Substitutions in a nanobody designed against proteasome assembly chaperone 2

The target was proteasome assembly chaperone 2 from Mortierellaceae, possibly a single domain of it: MMIKEPIDAESGTLPAFESTLVVAFPDVLMAGPKILLSSAHATSQGTSIPAWSHFCTTPVPTNKRSTASATTTAPSASSNRKKRAEENAIRYSAVPAGGIGLLTITIAPPTNEQSSYLCEAIVHQARVSGTKRIVLVAASNFSSKVQDTHIVQLHQEGLLGLAALPKNVSLGDHVLSTFLTLLTYIDIPTTALVHPAKKGTNLRETRTIIESLTRALGMAIGGPASAEFSSDKAFNYNTSTSEEEASVESMMYL

The starting nanobody, numbered sequentially along its chain, was: QVQLVESGGGLVQAGGSLRLSCAASGFTPDFFYARWYRQAPGKEREWVAAILFLLGFTYYADSVKGRFTISRDNAKNTVYLQMNSLKPEDTAVYYCNVVGRNPSGRFSEYWGQGTQVTVSA

All structures and binding outcomes described here were computed, and none was tested by experiment.

When L55F+F57L+E109N was introduced into the starting design, predicted binding declined sharply. In the binder's CDR2 loop, Leu55 had rested against target Tyr117, Glu120 and Ala121, and Phe57 against target His124. Glu109 in CDR3 had met target Tyr185. The variant could not be placed reliably on the target, and no single substitution could be blamed. The starting design remained the running best.

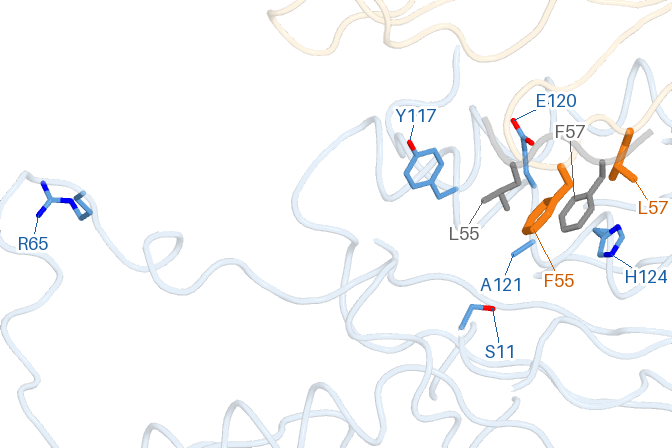
L55F and F57L near target Tyr117, Glu120, Ala121 and His124, with old side chains in gray, new ones in orange and target residues in blue. Each close-up shows one of several predicted models, with close polar atoms joined by dashes; the discussion ignores those that don't recur across predictions.

Y33L on the binder raised predicted binding above that of the running best. Tyr33 in CDR1 had contacted target Tyr185 and Ile186, whereas leucine kept only Tyr185, and binder Leu52 lost touch with target Leu182. These losses did not explain the gain, although a smaller nonpolar side chain may have fitted this hydrophobic patch more comfortably. Y33L was carried forward.

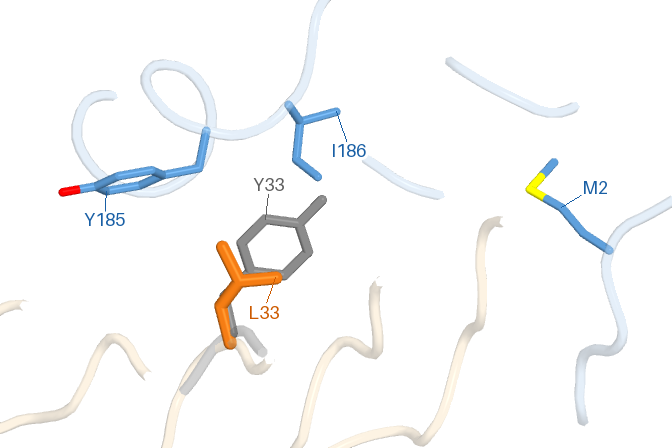
Y33L beside target Tyr185 and Ile186.

With R35Y+L55E+E109I, predicted binding went down steeply. Binder Arg35 and Glu109 had both lain against target Tyr185, while binder Leu55 had touched target Ile7, Tyr117, Glu120 and Ala121. No dependable complex emerged. A glutamate at position 55 would plausibly have sacrificed nonpolar contact and repelled target Glu120, but its effect was not isolated. The variant was discarded.

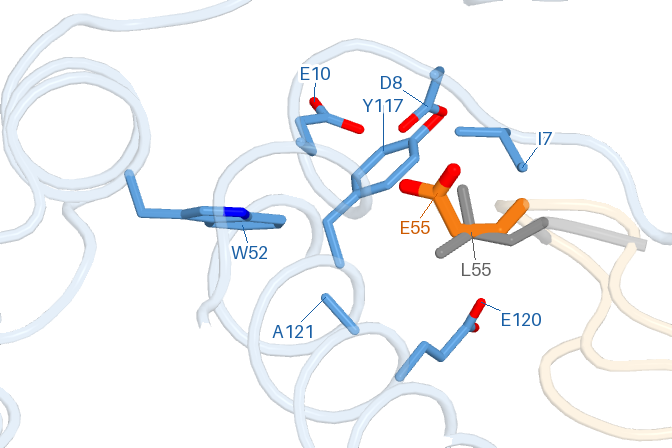
L55E among target Ile7, Tyr117, Glu120 and Ala121.

The L52F+F57G+R101Y variant was predicted to bind far less tightly than the running best. Binder Leu52 had contacted target Glu120, and binder Phe57 had covered target Ile7 and His124. Arg101 in CDR3 had touched target Asn112 and hydrogen-bonded to Ser116 and Thr178. The new binding mode was uncertain, so crowding at position 52, the missing ring at 57 and the loss of arginine's hydrogen bonds all remained possible causes. None of the substitutions was kept.

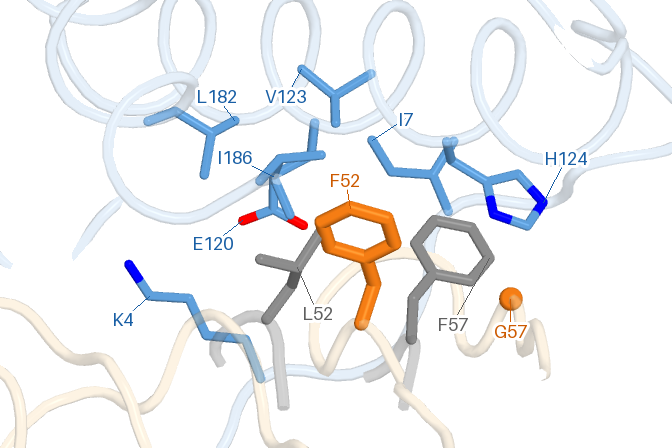
L52F and F57G near target Ile7, Glu120, His124 and Ile186.

For F53L+P103A+F107G, the predicted outcome was a much tighter binder. Phe107 in CDR3 had leaned on target Thr178 and Thr181, whereas glycine made a backbone hydrogen bond to target Tyr185. In CDR2, Phe53 had only grazed target Glu120, but Leu53 hydrogen-bonded to it through the backbone. Binder position 103 had no consistent contact before or after. The nanobody also shifted, moving its Phe32 off target Ser116 and onto Thr181 and Tyr185, while its Arg35 left target Tyr185 and its Arg101 left target Asn112. Removing bulky rings and a rigid proline may have let the loop backbones approach the target more closely. All three substitutions were carried forward, with the credit shared.

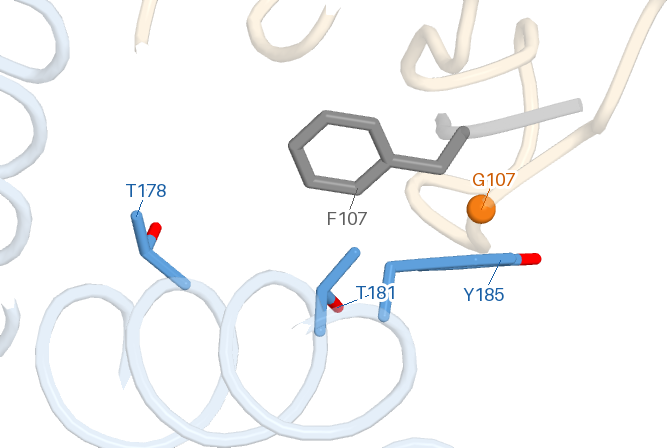
F107G beside target Thr178, Thr181 and Tyr185.

When P29E+F32Y+L54Q was introduced into the running best, modelled binding fell greatly. Binder position 29 made no lasting contact with either side chain. Binder Tyr32 retained target Thr181 and Leu182 but lost Tyr185, which binder Arg35 regained. Gln54 in CDR2 preserved leucine's contacts with target Ser116, Tyr117 and Glu120, including the backbone hydrogen bond to Glu120. Such modest changes hardly explained the fall, though burying more polar groups may have been costly. The variant was set aside.

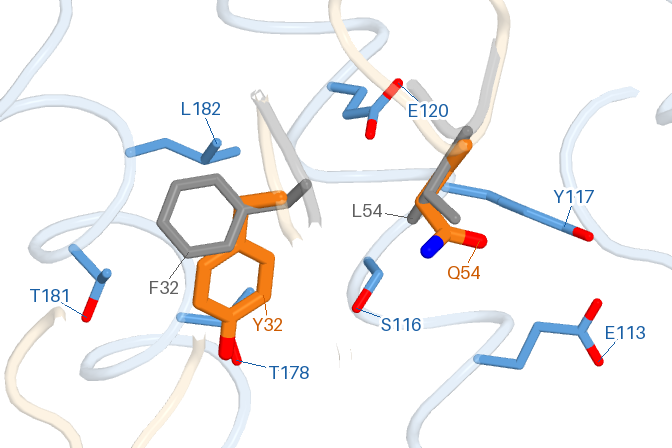
L54Q and F32Y near target Ser116, Tyr117, Glu120, Thr181 and Leu182.

E109P on the binder brought predicted binding far below that of the running best. Proline touched target Tyr185 as glutamate had, but the nanobody moved. Its Phe32 lost target Tyr185, its Arg35 gained that residue, and its Arg101 formed a hydrogen bond to target Ser116. Proline restricts the backbone, and may have imposed an arrangement that suited this particular sequence poorly. The running best was unchanged.

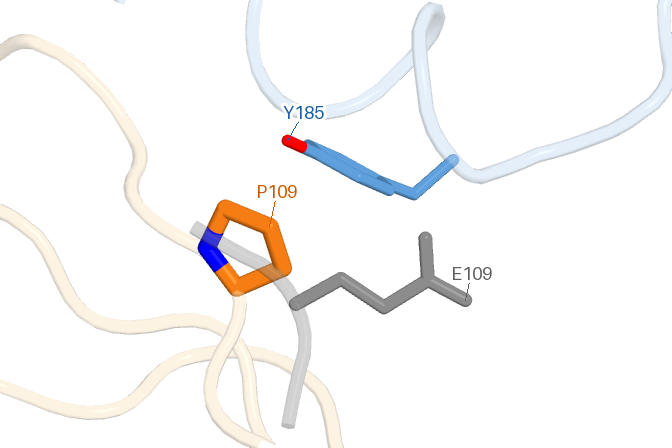
E109P beside target Tyr185.

With P29I+L33K+F57G, computed binding dropped heavily. Binder Pro29 had lacked a stable partner, but Leu33 had by now settled against target Tyr185 and Ile186, and binder Phe57 lay on target His124. The variant had no trustworthy placement. A charge on the hydrophobic patch and the removal of an aromatic ring were both plausible liabilities, and the set was rejected.

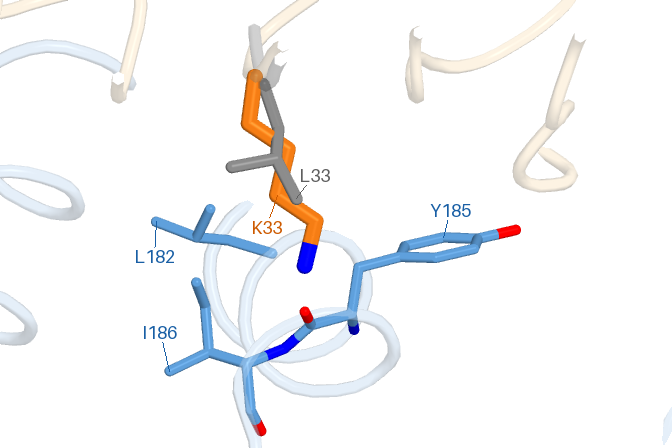
L33K laid onto the earlier design's pose, near target Leu182, Tyr185 and Ile186.

The F32T+N102T+E109P variant was expected to bind more tightly than the running best. Binder Phe32 had spanned target Thr181, Leu182 and Tyr185, whereas threonine kept only Thr181. Thr102 in CDR3 brushed target Ser177 and Thr181, where asparagine had made no regular contact. As the nanobody repositioned, its Leu52 reached target Ile186, and its Arg101 exchanged a hydrogen bond to target Thr178 for one to His174. Binder Arg35 lay against target Tyr185 instead of bonding to that residue's backbone. Since E109P alone had been harmful, its effect was apparently altered or outweighed by one or both threonines. All three substitutions entered the running best.

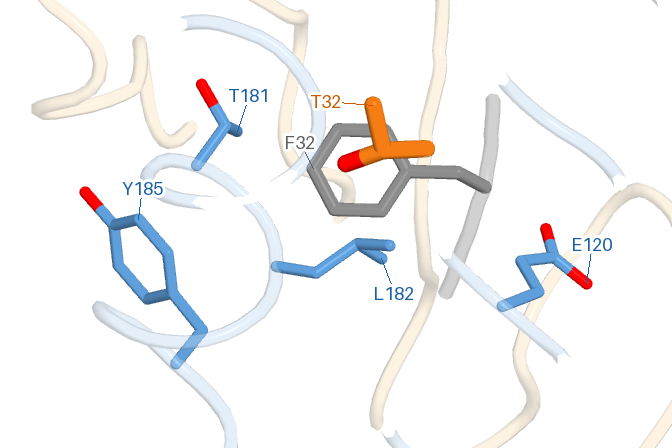
F32T near target Thr181, Leu182 and Tyr185.

For L33K, the predicted outcome was a much looser binder. Binder Leu33 had contacted target Tyr185 and Ile186, and with lysine no convincing complex was found. Here the substitution stood alone, so it was sufficient to cause the loss. Together with the gain from Y33L, this suggested that the patch preferred a compact nonpolar partner to a larger polar or charged one. Leucine was retained.

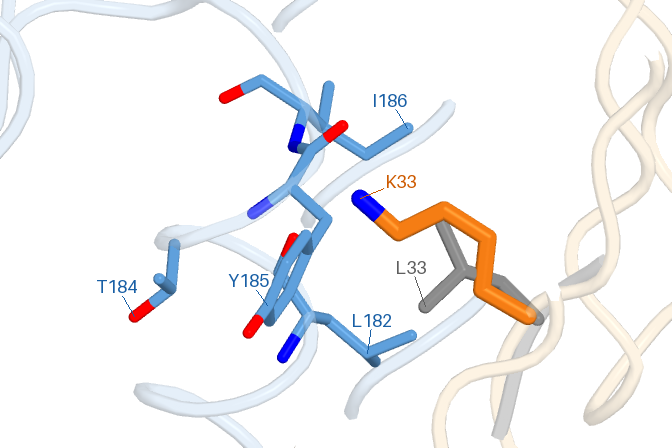
L33K laid onto the earlier design's pose, with target Leu182, Thr184, Tyr185 and Ile186.

When L52V+V99D+T102G was introduced, predicted binding declined severely. Binder Leu52 had bridged target Glu120 and Ile186, Val99 in CDR3 had met target Tyr185, and binder Thr102 had lightly touched target Ser177 and Thr181. The variant's position on the target was unresolved. Valine might have been too short at 52, or aspartate costly to bury at 99, but these effects could not be separated. The substitutions were dropped.

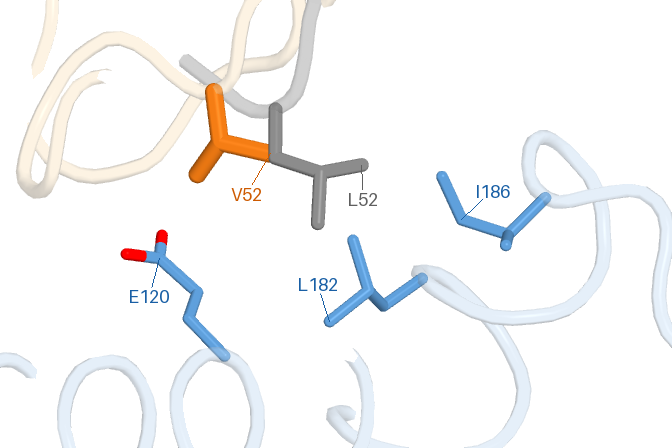
L52V near target Glu120, Leu182 and Ile186.

V99M on the binder left modelled binding far weaker than in the running best. Methionine kept valine's contact with target Tyr185 and also reached Thr181. Binder Phe57, Thr102 and Arg106 gained contacts with target Pro6, Thr181 and Val152, respectively. However, binder Thr32 lost target Thr181, and Arg106 lost its backbone hydrogen bond to target Tyr185. The longer side chain probably disturbed its neighbours at a cost that the new contacts did not repay. Valine stayed.

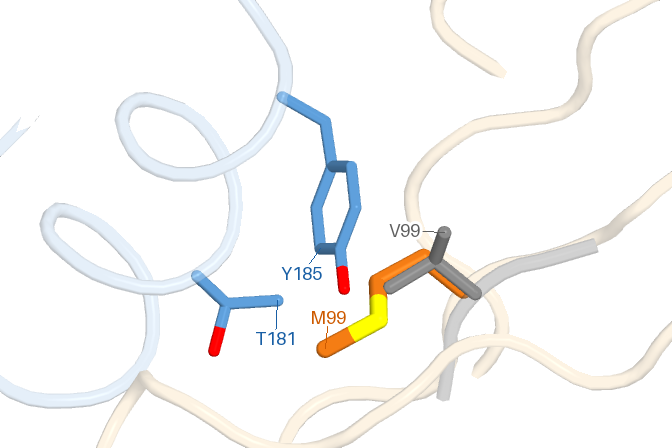
V99M beside target Thr181 and Tyr185.

With L52Q+L54R+S104Y, predicted binding went down by a wide margin. Binder Gln52 kept target Glu120 and Ile186 and added a hydrogen bond to the Glu120 backbone, while binder Arg54 reproduced leucine's contacts. Ser104 in CDR3 had skimmed a target loop, and tyrosine settled on that loop's Asn168, Val169 and Ser170. Meanwhile binder Thr32 and Ala103 lost target Thr181 and Ser170, respectively, and binder Gly105 lost its backbone hydrogen bond to target Thr184. The ring may have displaced CDR3, or the polar replacements may have suited CDR2 poorly. The variant was not kept.

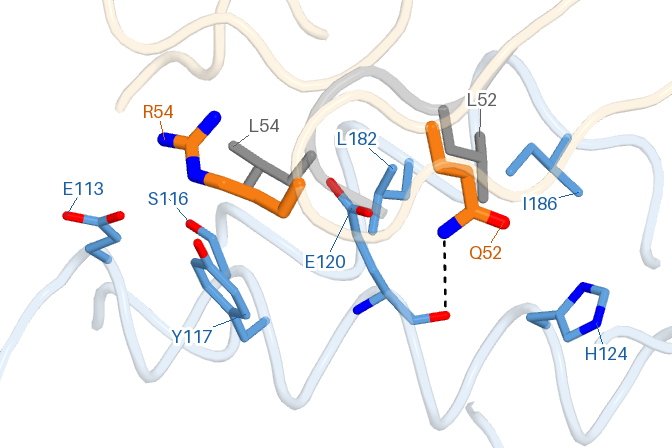
L54R and L52Q near target Ser116, Tyr117, Glu120 and Ile186.

The T102I variant was predicted to bind less tightly than the running best. Like threonine, isoleucine made only glancing contact with target Ser177 and Thr181, and binder Arg101 gained packing against Ser177. The contacts did not account for the decline, though a small polar residue may have better suited these hydroxyl-bearing neighbours. Threonine was retained.

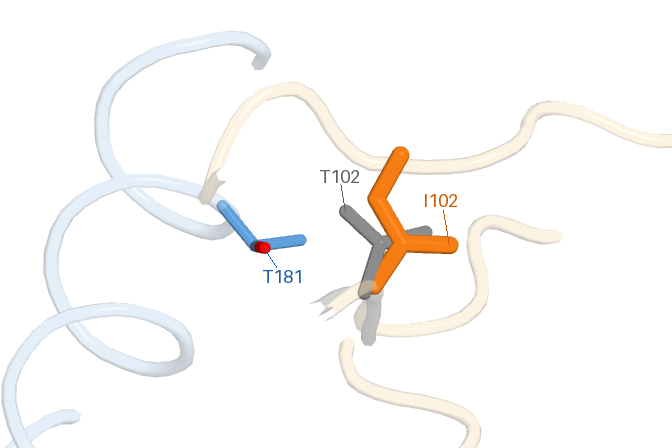
T102I beside target Thr181.

The best design overall carried F32T+Y33L+F53L+N102T+P103A+F107G+E109P. Its interface was modelled with confidence, and it was predicted to bind far better than the starting nanobody. Its sequence was: QVQLVESGGGLVQAGGSLRLSCAASGFTPDFTLARWYRQAPGKEREWVAAILLLLGFTYYADSVKGRFTISRDNAKNTVYLQMNSLKPEDTAVYYCNVVGRTASGRGSPYWGQGTQVTVSA

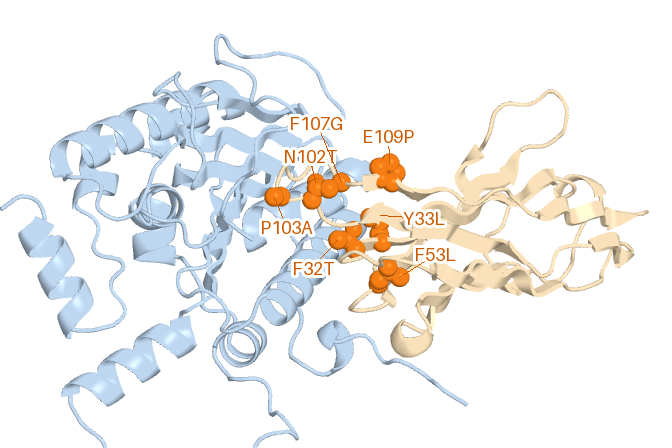
The whole final complex, with the target in pale blue, the binder in pale orange and side chains that differ from the start as orange spheres.

Taken together, the predictions favored a binder that met two helical stretches of the target with nonpolar side chains and backbone hydrogen bonds. Along target Ser116 to Arg127, binder leucines 52 to 55 gathered around Glu120, while the aromatic Phe57 and Tyr59 engaged target His124. Around target Tyr185, the clearest preferences were for compact hydrophobic residues, binder Leu33 and Val99, accompanied by Arg35. In CDR3, Arg101 supplied hydrogen bonds to target His174 and Ser177, and the backbones of Ala103, Gly105 and Arg106 bonded to target Leu171, Thr181, Thr184 and Tyr185. Small residues at binder positions 32, 102, 103 and 107 were favored, though they arrived in combinations.

The predictions argued against lysine at binder position 33, methionine at 99, isoleucine at 102, and proline at 109 without its accompanying threonines. Less certainly, because the evidence came from combined substitutions, they also disfavored replacing Phe57 or putting polar or charged residues in place of the CDR2 leucines.